Mutations in a minibinder against the KH-like domain of GTPase Der

The target was the KH-like domain of GTPase Der from Acidovorax ebreus.

Target sequence: RKMPTPVLTRLLQEAVQFQSPKRSGMFRPKMRYAHQGGMNPPVIVIHGNSLEHVTDAYKRFLEARFRKEFDLVGTPLRIEMKTSS

Starting minibinder sequence: QPERDGLSRDEILDEAFDFAWELGMSIVKNGELPDPLPEFKYESRILDRIERLAIAIMEERLRKARAAGRERPTYDEAIVAIIKIYERAHRLLQ

Co-folded model of the target and the binder:
């Protein structure tokens, strides 16, 4: 399934606005944009700052929103985090 | 270039993204760049370069939209431009 970068980025920003990722000590995860990293299985790559401290619970929250939007229920979906620092 | 005046790489990239986002939303909503332009929290030569780059990229988006017969770019086109500015800022810091 194709997942265009602007659509993924819009969904990411909407998700973060609805429920922000938890701060981890002095690290504040900042999720900036998303793009597709693979198709079989679908992979969404998220770019931003301090993403190594994002909880598994928050990743599952994002997965659920992306699965619903792209009709991927029952399909393996991977989220990869890329941090600039 | 490492930060000299207390600016970290992350601080510059945050400023670049926020600046690009504000410009992108302005060209989508209003069909023009903000006037006055948003100000950075920090003064820095690299932020000055990023500012000029961001303006050029967003003006090109406006020109392309108008050449296609539209008053303003779409939201999706602005997102692509914002990401381009962010990735260019990333390269300037290498």
């Amino acid at each position: 399934r194709k997942m265009p970068t602007p659509v993924l980025t819009r969904l990411l920003q909407e998700a973060v606005q609805f429920q922000s990722p938890k701060r981890s000590g002095m690290f504040r995860p900042k999720m900036r944009y998303a793009h597709q990293g693979g198709m079989n299985p679908p992979v969404i790559v998220i770019h931003g700052n301090s993403l190594e401290h994002v909880t598994d619970a928050y990743k599952r929250f994002l997965e659920a929103r992306f699965r619903k939007e792209f009709d991927l229920v029952g399909t393996p979906l991977r989220i990869e985090m890329k941090t600039s620092s | 270039q490492p930060e000299r005046d207390g600016l970290s790489r992350d601080e510059i990239l945050d400023e670049a993204f926020d600046f690009a986002w504000e410009l992108g939303m302005s060209i989508v909503k209003n069909g023009e760049l903000p006037d006055p332009l948003p100000e950075f929290k920090y003064e820095s030569r690299i932020l000055d370069r990023i500012e000029r780059l961001a303006i050029a990229i967003m003006e090109e988006r406006l020109r392309k939209a108008r050449a296609a017969g539209r008053e303003r770019p779409t939201y999706d086109e602005a997102i692509v431009a914002i990401i381009k500015i962010y990735e260019r800022a990333h390269r300037l810091l290498q």

All structures and rankings here came from computed predictions, not from binding measurements.

The first trial, I79F, ranked lower than the starting design, which remained the working design. Ile79, on the binder's third helix, had rested against Pro6 and Thr9 in a helix of the target. With phenylalanine there, the binder could not be placed reliably, perhaps because a rigid ring did not fit the space the branched side chain had filled.

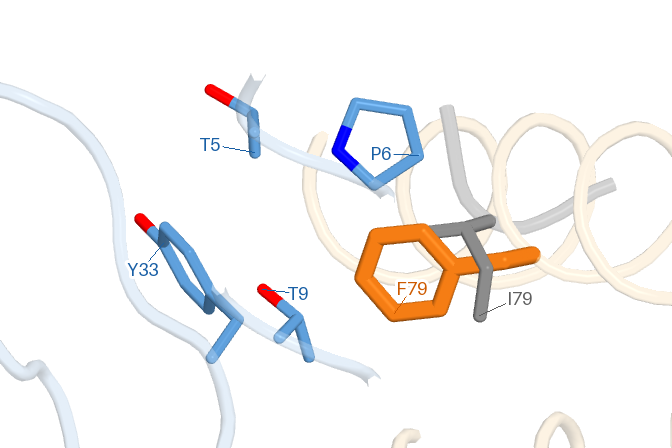
I79F beside target Pro6, Thr9 and Tyr33, with the old side chain in gray, the new one in orange and target residues in blue. Only one of the repeated predictions is pictured each time, with dashes for its possible hydrogen bonds; the text counts only contacts that most of the models share.

Y75E, a turn earlier on the same helix, ranked higher and became the working design. Like the tyrosine before it, the glutamate lay against target Arg10. No salt bridge appeared, though a negative charge plausibly suited that basic neighbor. Binder Ile79 now also reached target Arg10, and binder Ile83 reached target Thr9, suggesting that the two helices had settled together more snugly.

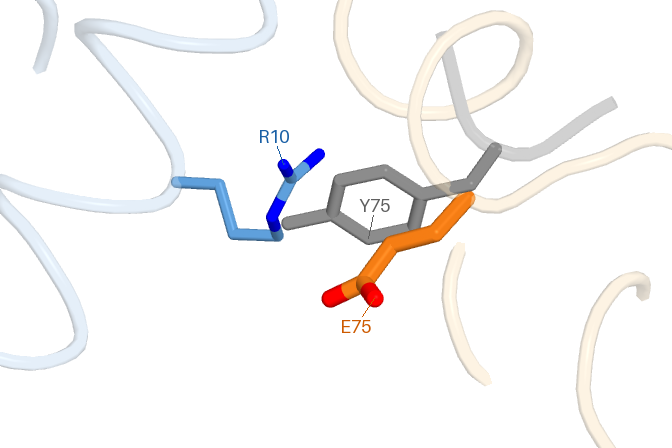
Y75E next to target Arg10.

Together, Y42H, E59R and V80A ranked far lower and were dropped. Neither binder Tyr42, in a loop, nor Glu59, on the second helix, had touched the target consistently, whereas Val80 on the third helix had leaned on target Pro6. The variant's binding mode was uncertain. Trimming the valine was the most direct change to the interface, but the other mutations could have disturbed the binder's own fold.

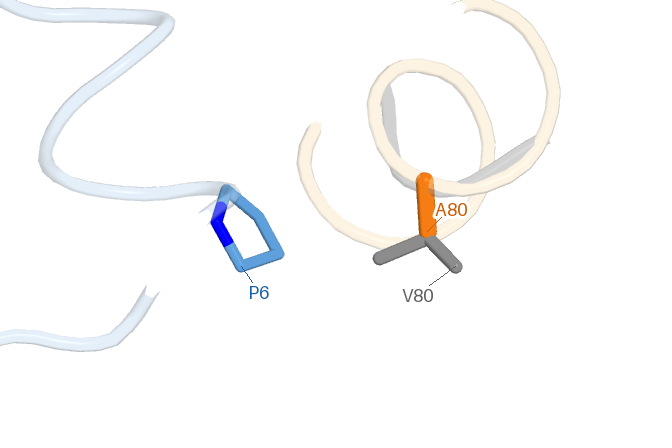
V80A and target Pro6.

The next trial, I83Y, also ranked far below the working design. Binder Ile83 had bridged target Thr9 and Tyr33, where the target's helix lay alongside a strand. No dependable complex was predicted with tyrosine, whose longer ring and polar hydroxyl were probably hard to accommodate at that junction.

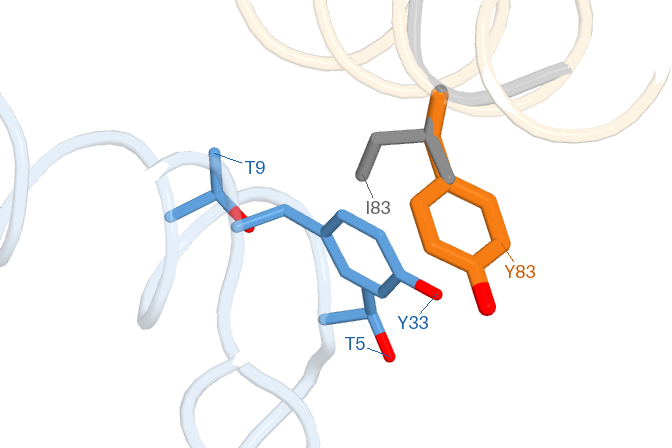
I83Y overlaid on the earlier design's pose, with target Thr5, Thr9 and Tyr33.

On the binder's first helix, F17E sent the ranking much lower. Phe17 had lain against target Arg32, whose flat guanidinium group makes a good partner for an aromatic ring. Glutamate could in principle have paired with that arginine, yet the prediction found no convincing arrangement. Complementary charge was apparently no substitute for the ring's packing surface.

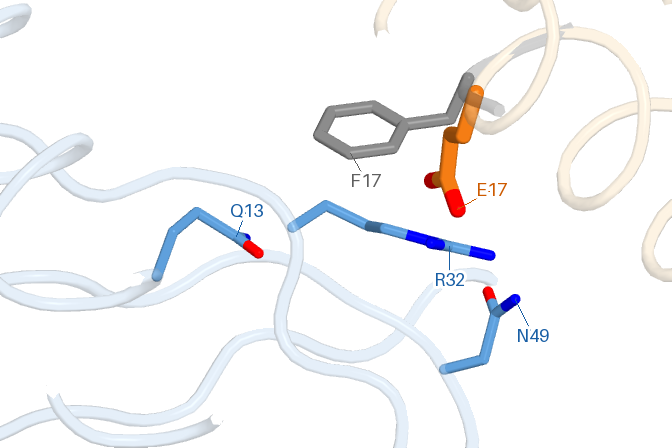
F17E superimposed on the earlier design's pose, near target Gln13, Arg32 and Asn49.

A trial combining D76W, I79W and V80I ranked far lower as well. All three original binder residues had touched target Pro6, with Asp76 also forming a salt bridge to target Arg10 and Ile79 reaching target Thr9 and Arg10. The mutations removed the charge and added bulk throughout this patch, and the binder's position became uncertain. Crowding seemed likely, although this trial could not assign it to one mutation.

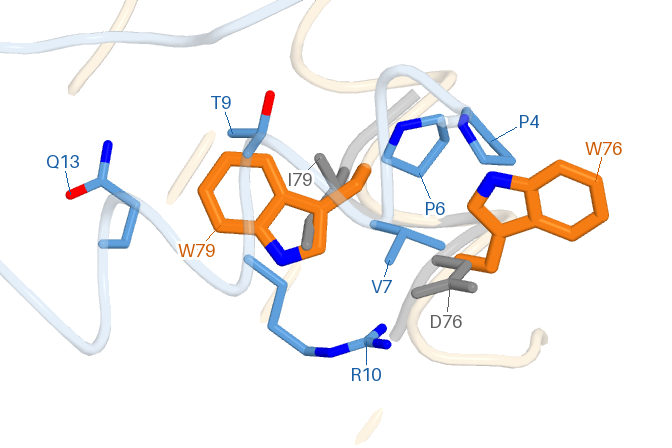
I79W and D76W facing target Pro6, Thr9 and Arg10.

With F17G, the design again ranked far lower. Glycine left no side chain to cover target Arg32, and no trustworthy complex emerged. Its flexible backbone may also have weakened the binder's first helix.

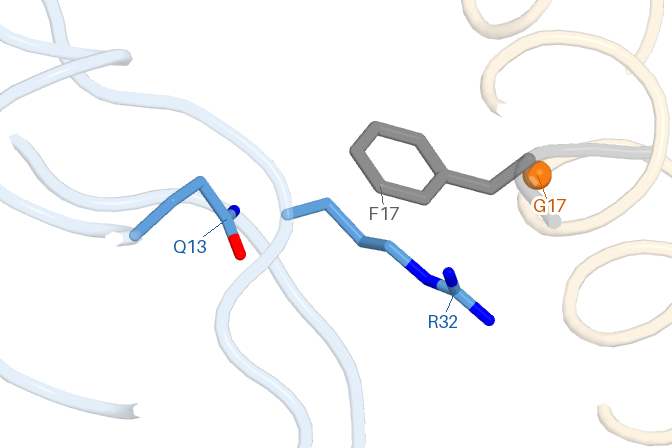
F17G with target Gln13 and Arg32.

I79W, tried alone, ranked far lower too. In place of the isoleucine's contacts with target Pro6, Thr9 and Arg10, there was no well-defined interface. This mutation was thus enough to cause a large drop without its earlier companions. Taken with I79F, it suggested that binder position 79 had room for an aliphatic side chain but not for an aromatic one.

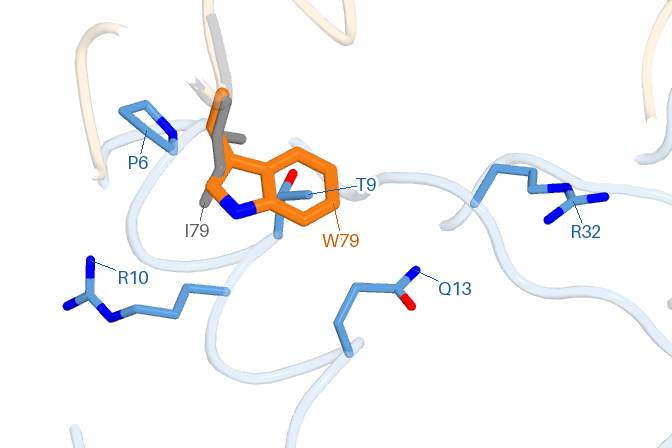
I79W placed on the earlier design's pose, among target Pro6, Thr9, Arg10 and Gln13.

F17W ranked higher and joined Y75E in the working design. The tryptophan kept the phenylalanine's contact with target Arg32 and extended to the adjacent Tyr33. Binder Asp18 lost its salt bridge to target Arg32, so the broader ring seemingly more than repaid that loss. The same side chain that had fared badly at binder position 79 was an asset over the target's strand.

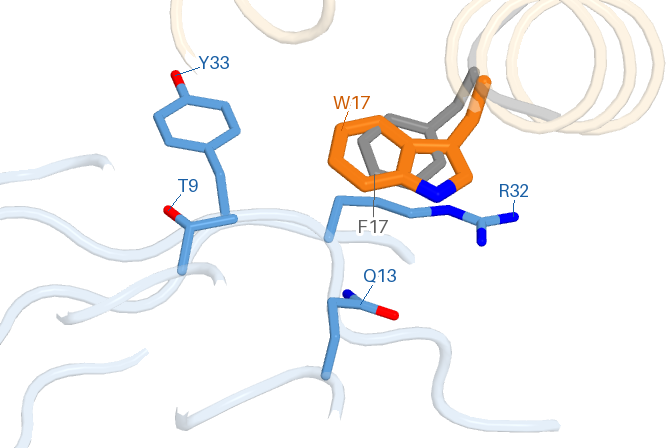
F17W with target Thr9, Gln13, Arg32 and Tyr33.

V28A, E87R and H90E came next, ranked higher as a set, and were all carried forward. Binder position 28, on the first helix, made no persistent target contact before or after. On the third helix, Arg87 still lay against target Tyr33 but lacked the glutamate's hydrogen bond to it, while Glu90 hydrogen-bonded to target Ser84, which the histidine had merely touched. Binder Arg9 also gained a hydrogen bond to target Ser84 and contact with Ser85. A better polar fit to that loop may have explained the gain, but no mutation could be credited individually.

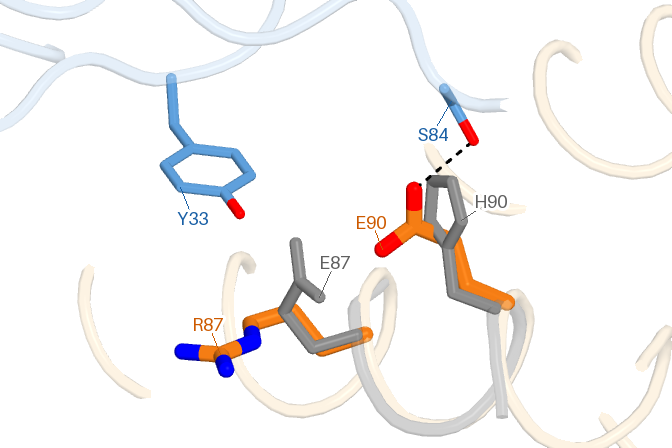
E87R and H90E beside target Tyr33 and Ser84.

The combination of W17F, A56S and V80A ranked far below this new working design. Binder Trp17 by now touched target Gln13 and Arg32, and phenylalanine retained only the arginine. Binder Ala80 scarcely reached target Pro6, while position 56, on the second helix, had no lasting target contact as either residue. Thinner packing on both contacting helices was a reasonable explanation, though an effect of the serine could not be excluded.

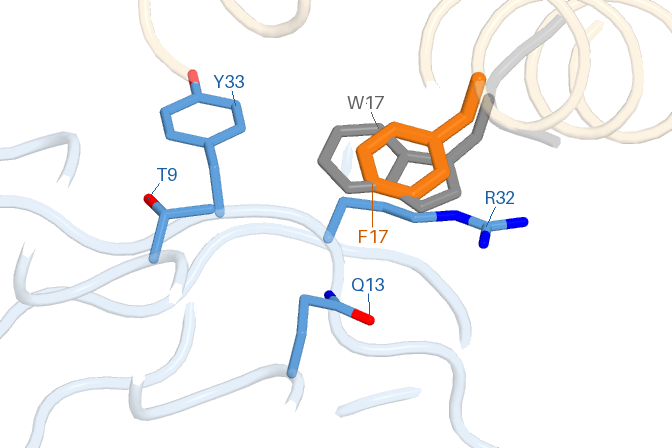
W17F near target Gln13, Arg32 and Tyr33.

R87K left the ranking essentially unchanged, and the working design kept its arginine. Both side chains rested on target Tyr33, which suggested that a long, positively charged residue served here without any particular need for the guanidinium group.

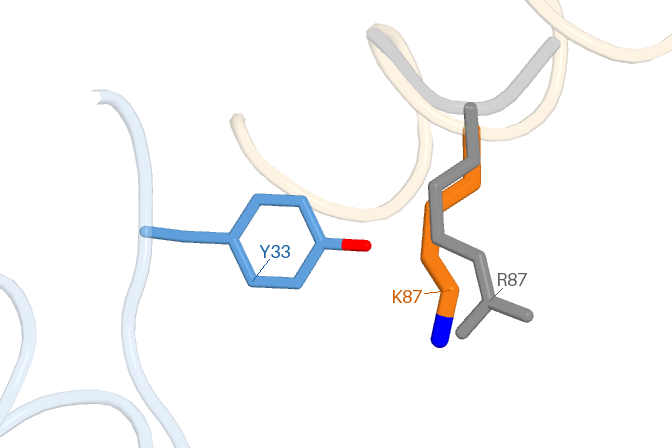
R87K next to target Tyr33.

W17Y ranked lower. The tyrosine stayed against target Arg32, added a hydrogen bond to its backbone, and replaced the tryptophan's packing on target Gln13 with a hydrogen bond. These polar interactions were apparently worth less than the wide indole surface, perhaps because the groups involved had to give up bonds to water.

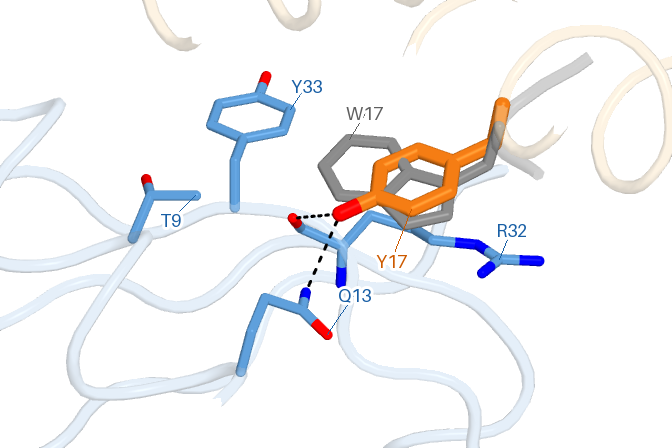
W17Y with target Thr9, Gln13, Arg32 and Tyr33.

Introducing D10T, D76Y and R87F gave a much lower rank. Binder position 10, on the first helix, still touched target Asn49, and position 87 still touched target Tyr33. Binder Tyr76 covered target Pro6 and Val7 but could not replace the aspartate's salt bridge to Arg10. Elsewhere, binder Ile83 parted from target Thr9 and Tyr33, and binder Arg9 lost its hydrogen bond to target Ser84. Meanwhile binder Trp17 picked up target Thr9 and Tyr33, and binder Asp18 formed a salt bridge with target Lys30. The interface seemed to have shifted at the third helix's expense, though the responsible mutation was not isolated.

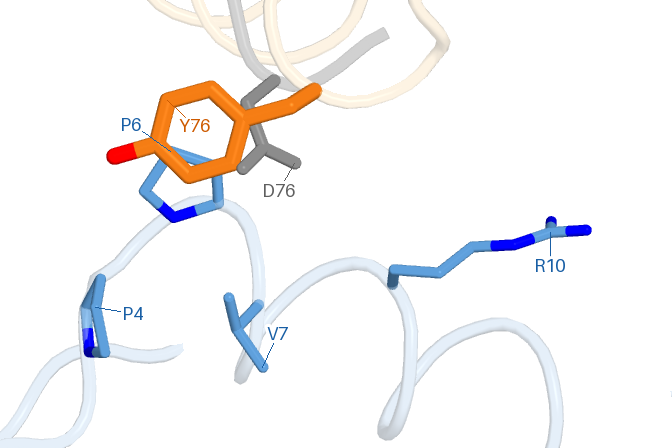
D76Y facing target Pro6, Val7 and Arg10.

On its own, V80A ranked lower. Valine had made good contact with target Pro6, whereas alanine only grazed it, and a new packing contact between binder Asp14 and target Lys30 did not compensate. The valine's methyl groups probably mattered for covering the nonpolar proline ring. The drop was smaller than in either combination containing V80A, hinting that the accompanying mutations had also done harm.

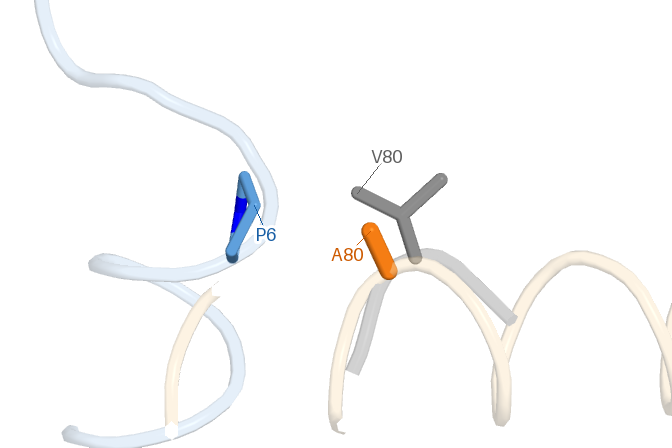
V80A beside target Pro6.

W21T, on the first helix, also came in below the working design. Binder Trp21 had lain against target Gln13, while the short threonine made no sustained target contact, and binder Ile79 lost touch with target Arg10. The tryptophan's reach may therefore have helped seat the binder along the target's helix.

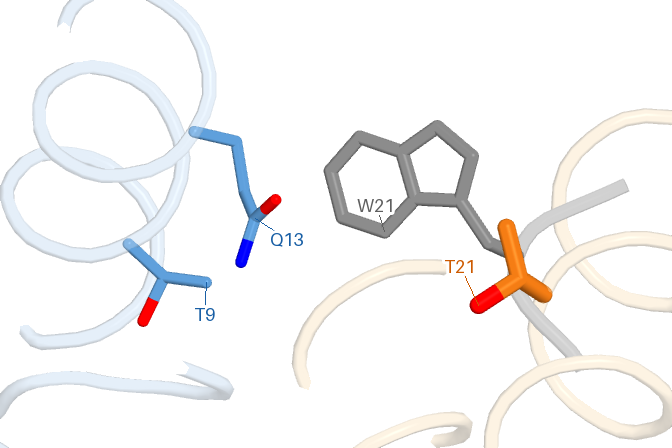
W21T with target Thr9 and Gln13.

A lower rank followed W17N. Asparagine kept contact with target Arg32 but not with Gln13, and binder Trp21 gained a contact with target Thr9. A small, neutral side chain could thus preserve the modelled complex, but presumably buried less surface than tryptophan.

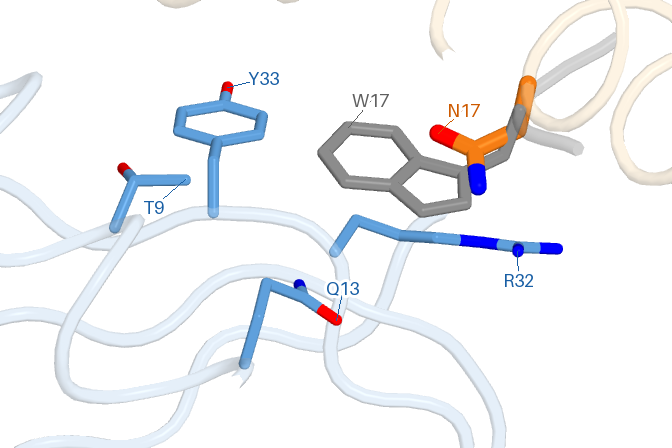
W17N near target Thr9, Gln13 and Arg32.

W17K ranked far lower. Where tryptophan had spanned target Gln13 and Arg32, lysine left the binder without a credible placement. Losing the ring while bringing a positive charge near target Arg32 and Lys30 was a likely cause.

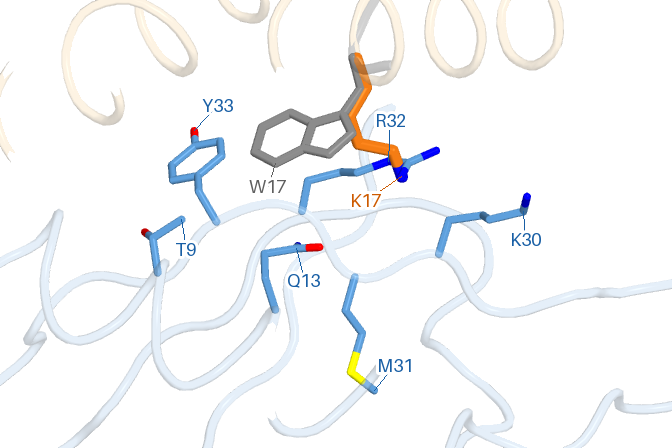
W17K overlaid on the earlier design's pose, with target Gln13, Lys30, Arg32 and Tyr33.

The best design overall carried F17W, V28A, Y75E, E87R and H90E. It ranked far higher than the starting design, and its interface was predicted with confidence.

Final minibinder sequence: QPERDGLSRDEILDEAWDFAWELGMSIAKNGELPDPLPEFKYESRILDRIERLAIAIMEERLRKARAAGRERPTEDEAIVAIIKIYRRAERLLQ

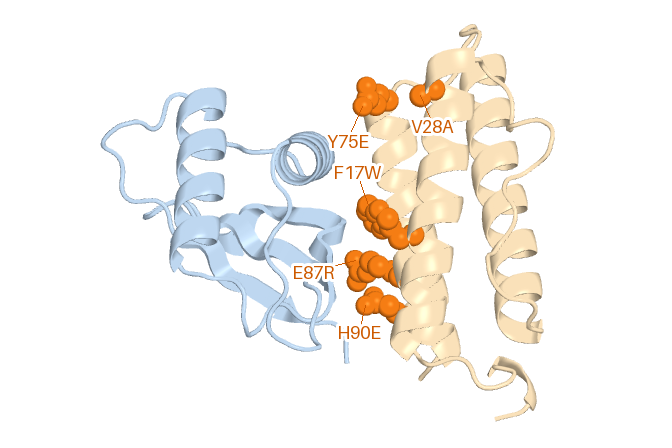
The whole final complex, with the target in pale blue, the binder in pale orange and side chains that differ from the start as orange spheres.

The predictions favored a binder whose third helix met target Pro6, Thr9, Arg10 and Tyr33 with branched aliphatic side chains, namely Ile79, Val80 and Ile83. They also favored acidic residues near target Arg10, with binder Asp76 supplying the salt bridge and glutamate preferred to tyrosine at 75, although Glu75 was not among the final contacts. Farther along, binder Tyr86 covered target Arg32 and Tyr33, and either arginine or lysine served at 87. Binder Glu90 and Arg9 hydrogen-bonded to the target's Ser84 and Ser85 loop, and binder Asp14 paired with target Lys30 and Arg32, but these residues, like Tyr86, were never tested singly.

On the binder's first helix, the predictions favored broad, uncharged rings, with Trp17 against target Gln13 and Arg32 and Trp21 against Gln13. The changes to avoid were aromatic residues at binder positions 79 and 83, smaller side chains at 17, 21 and 80, and especially glycine or a charge of either sign at 17.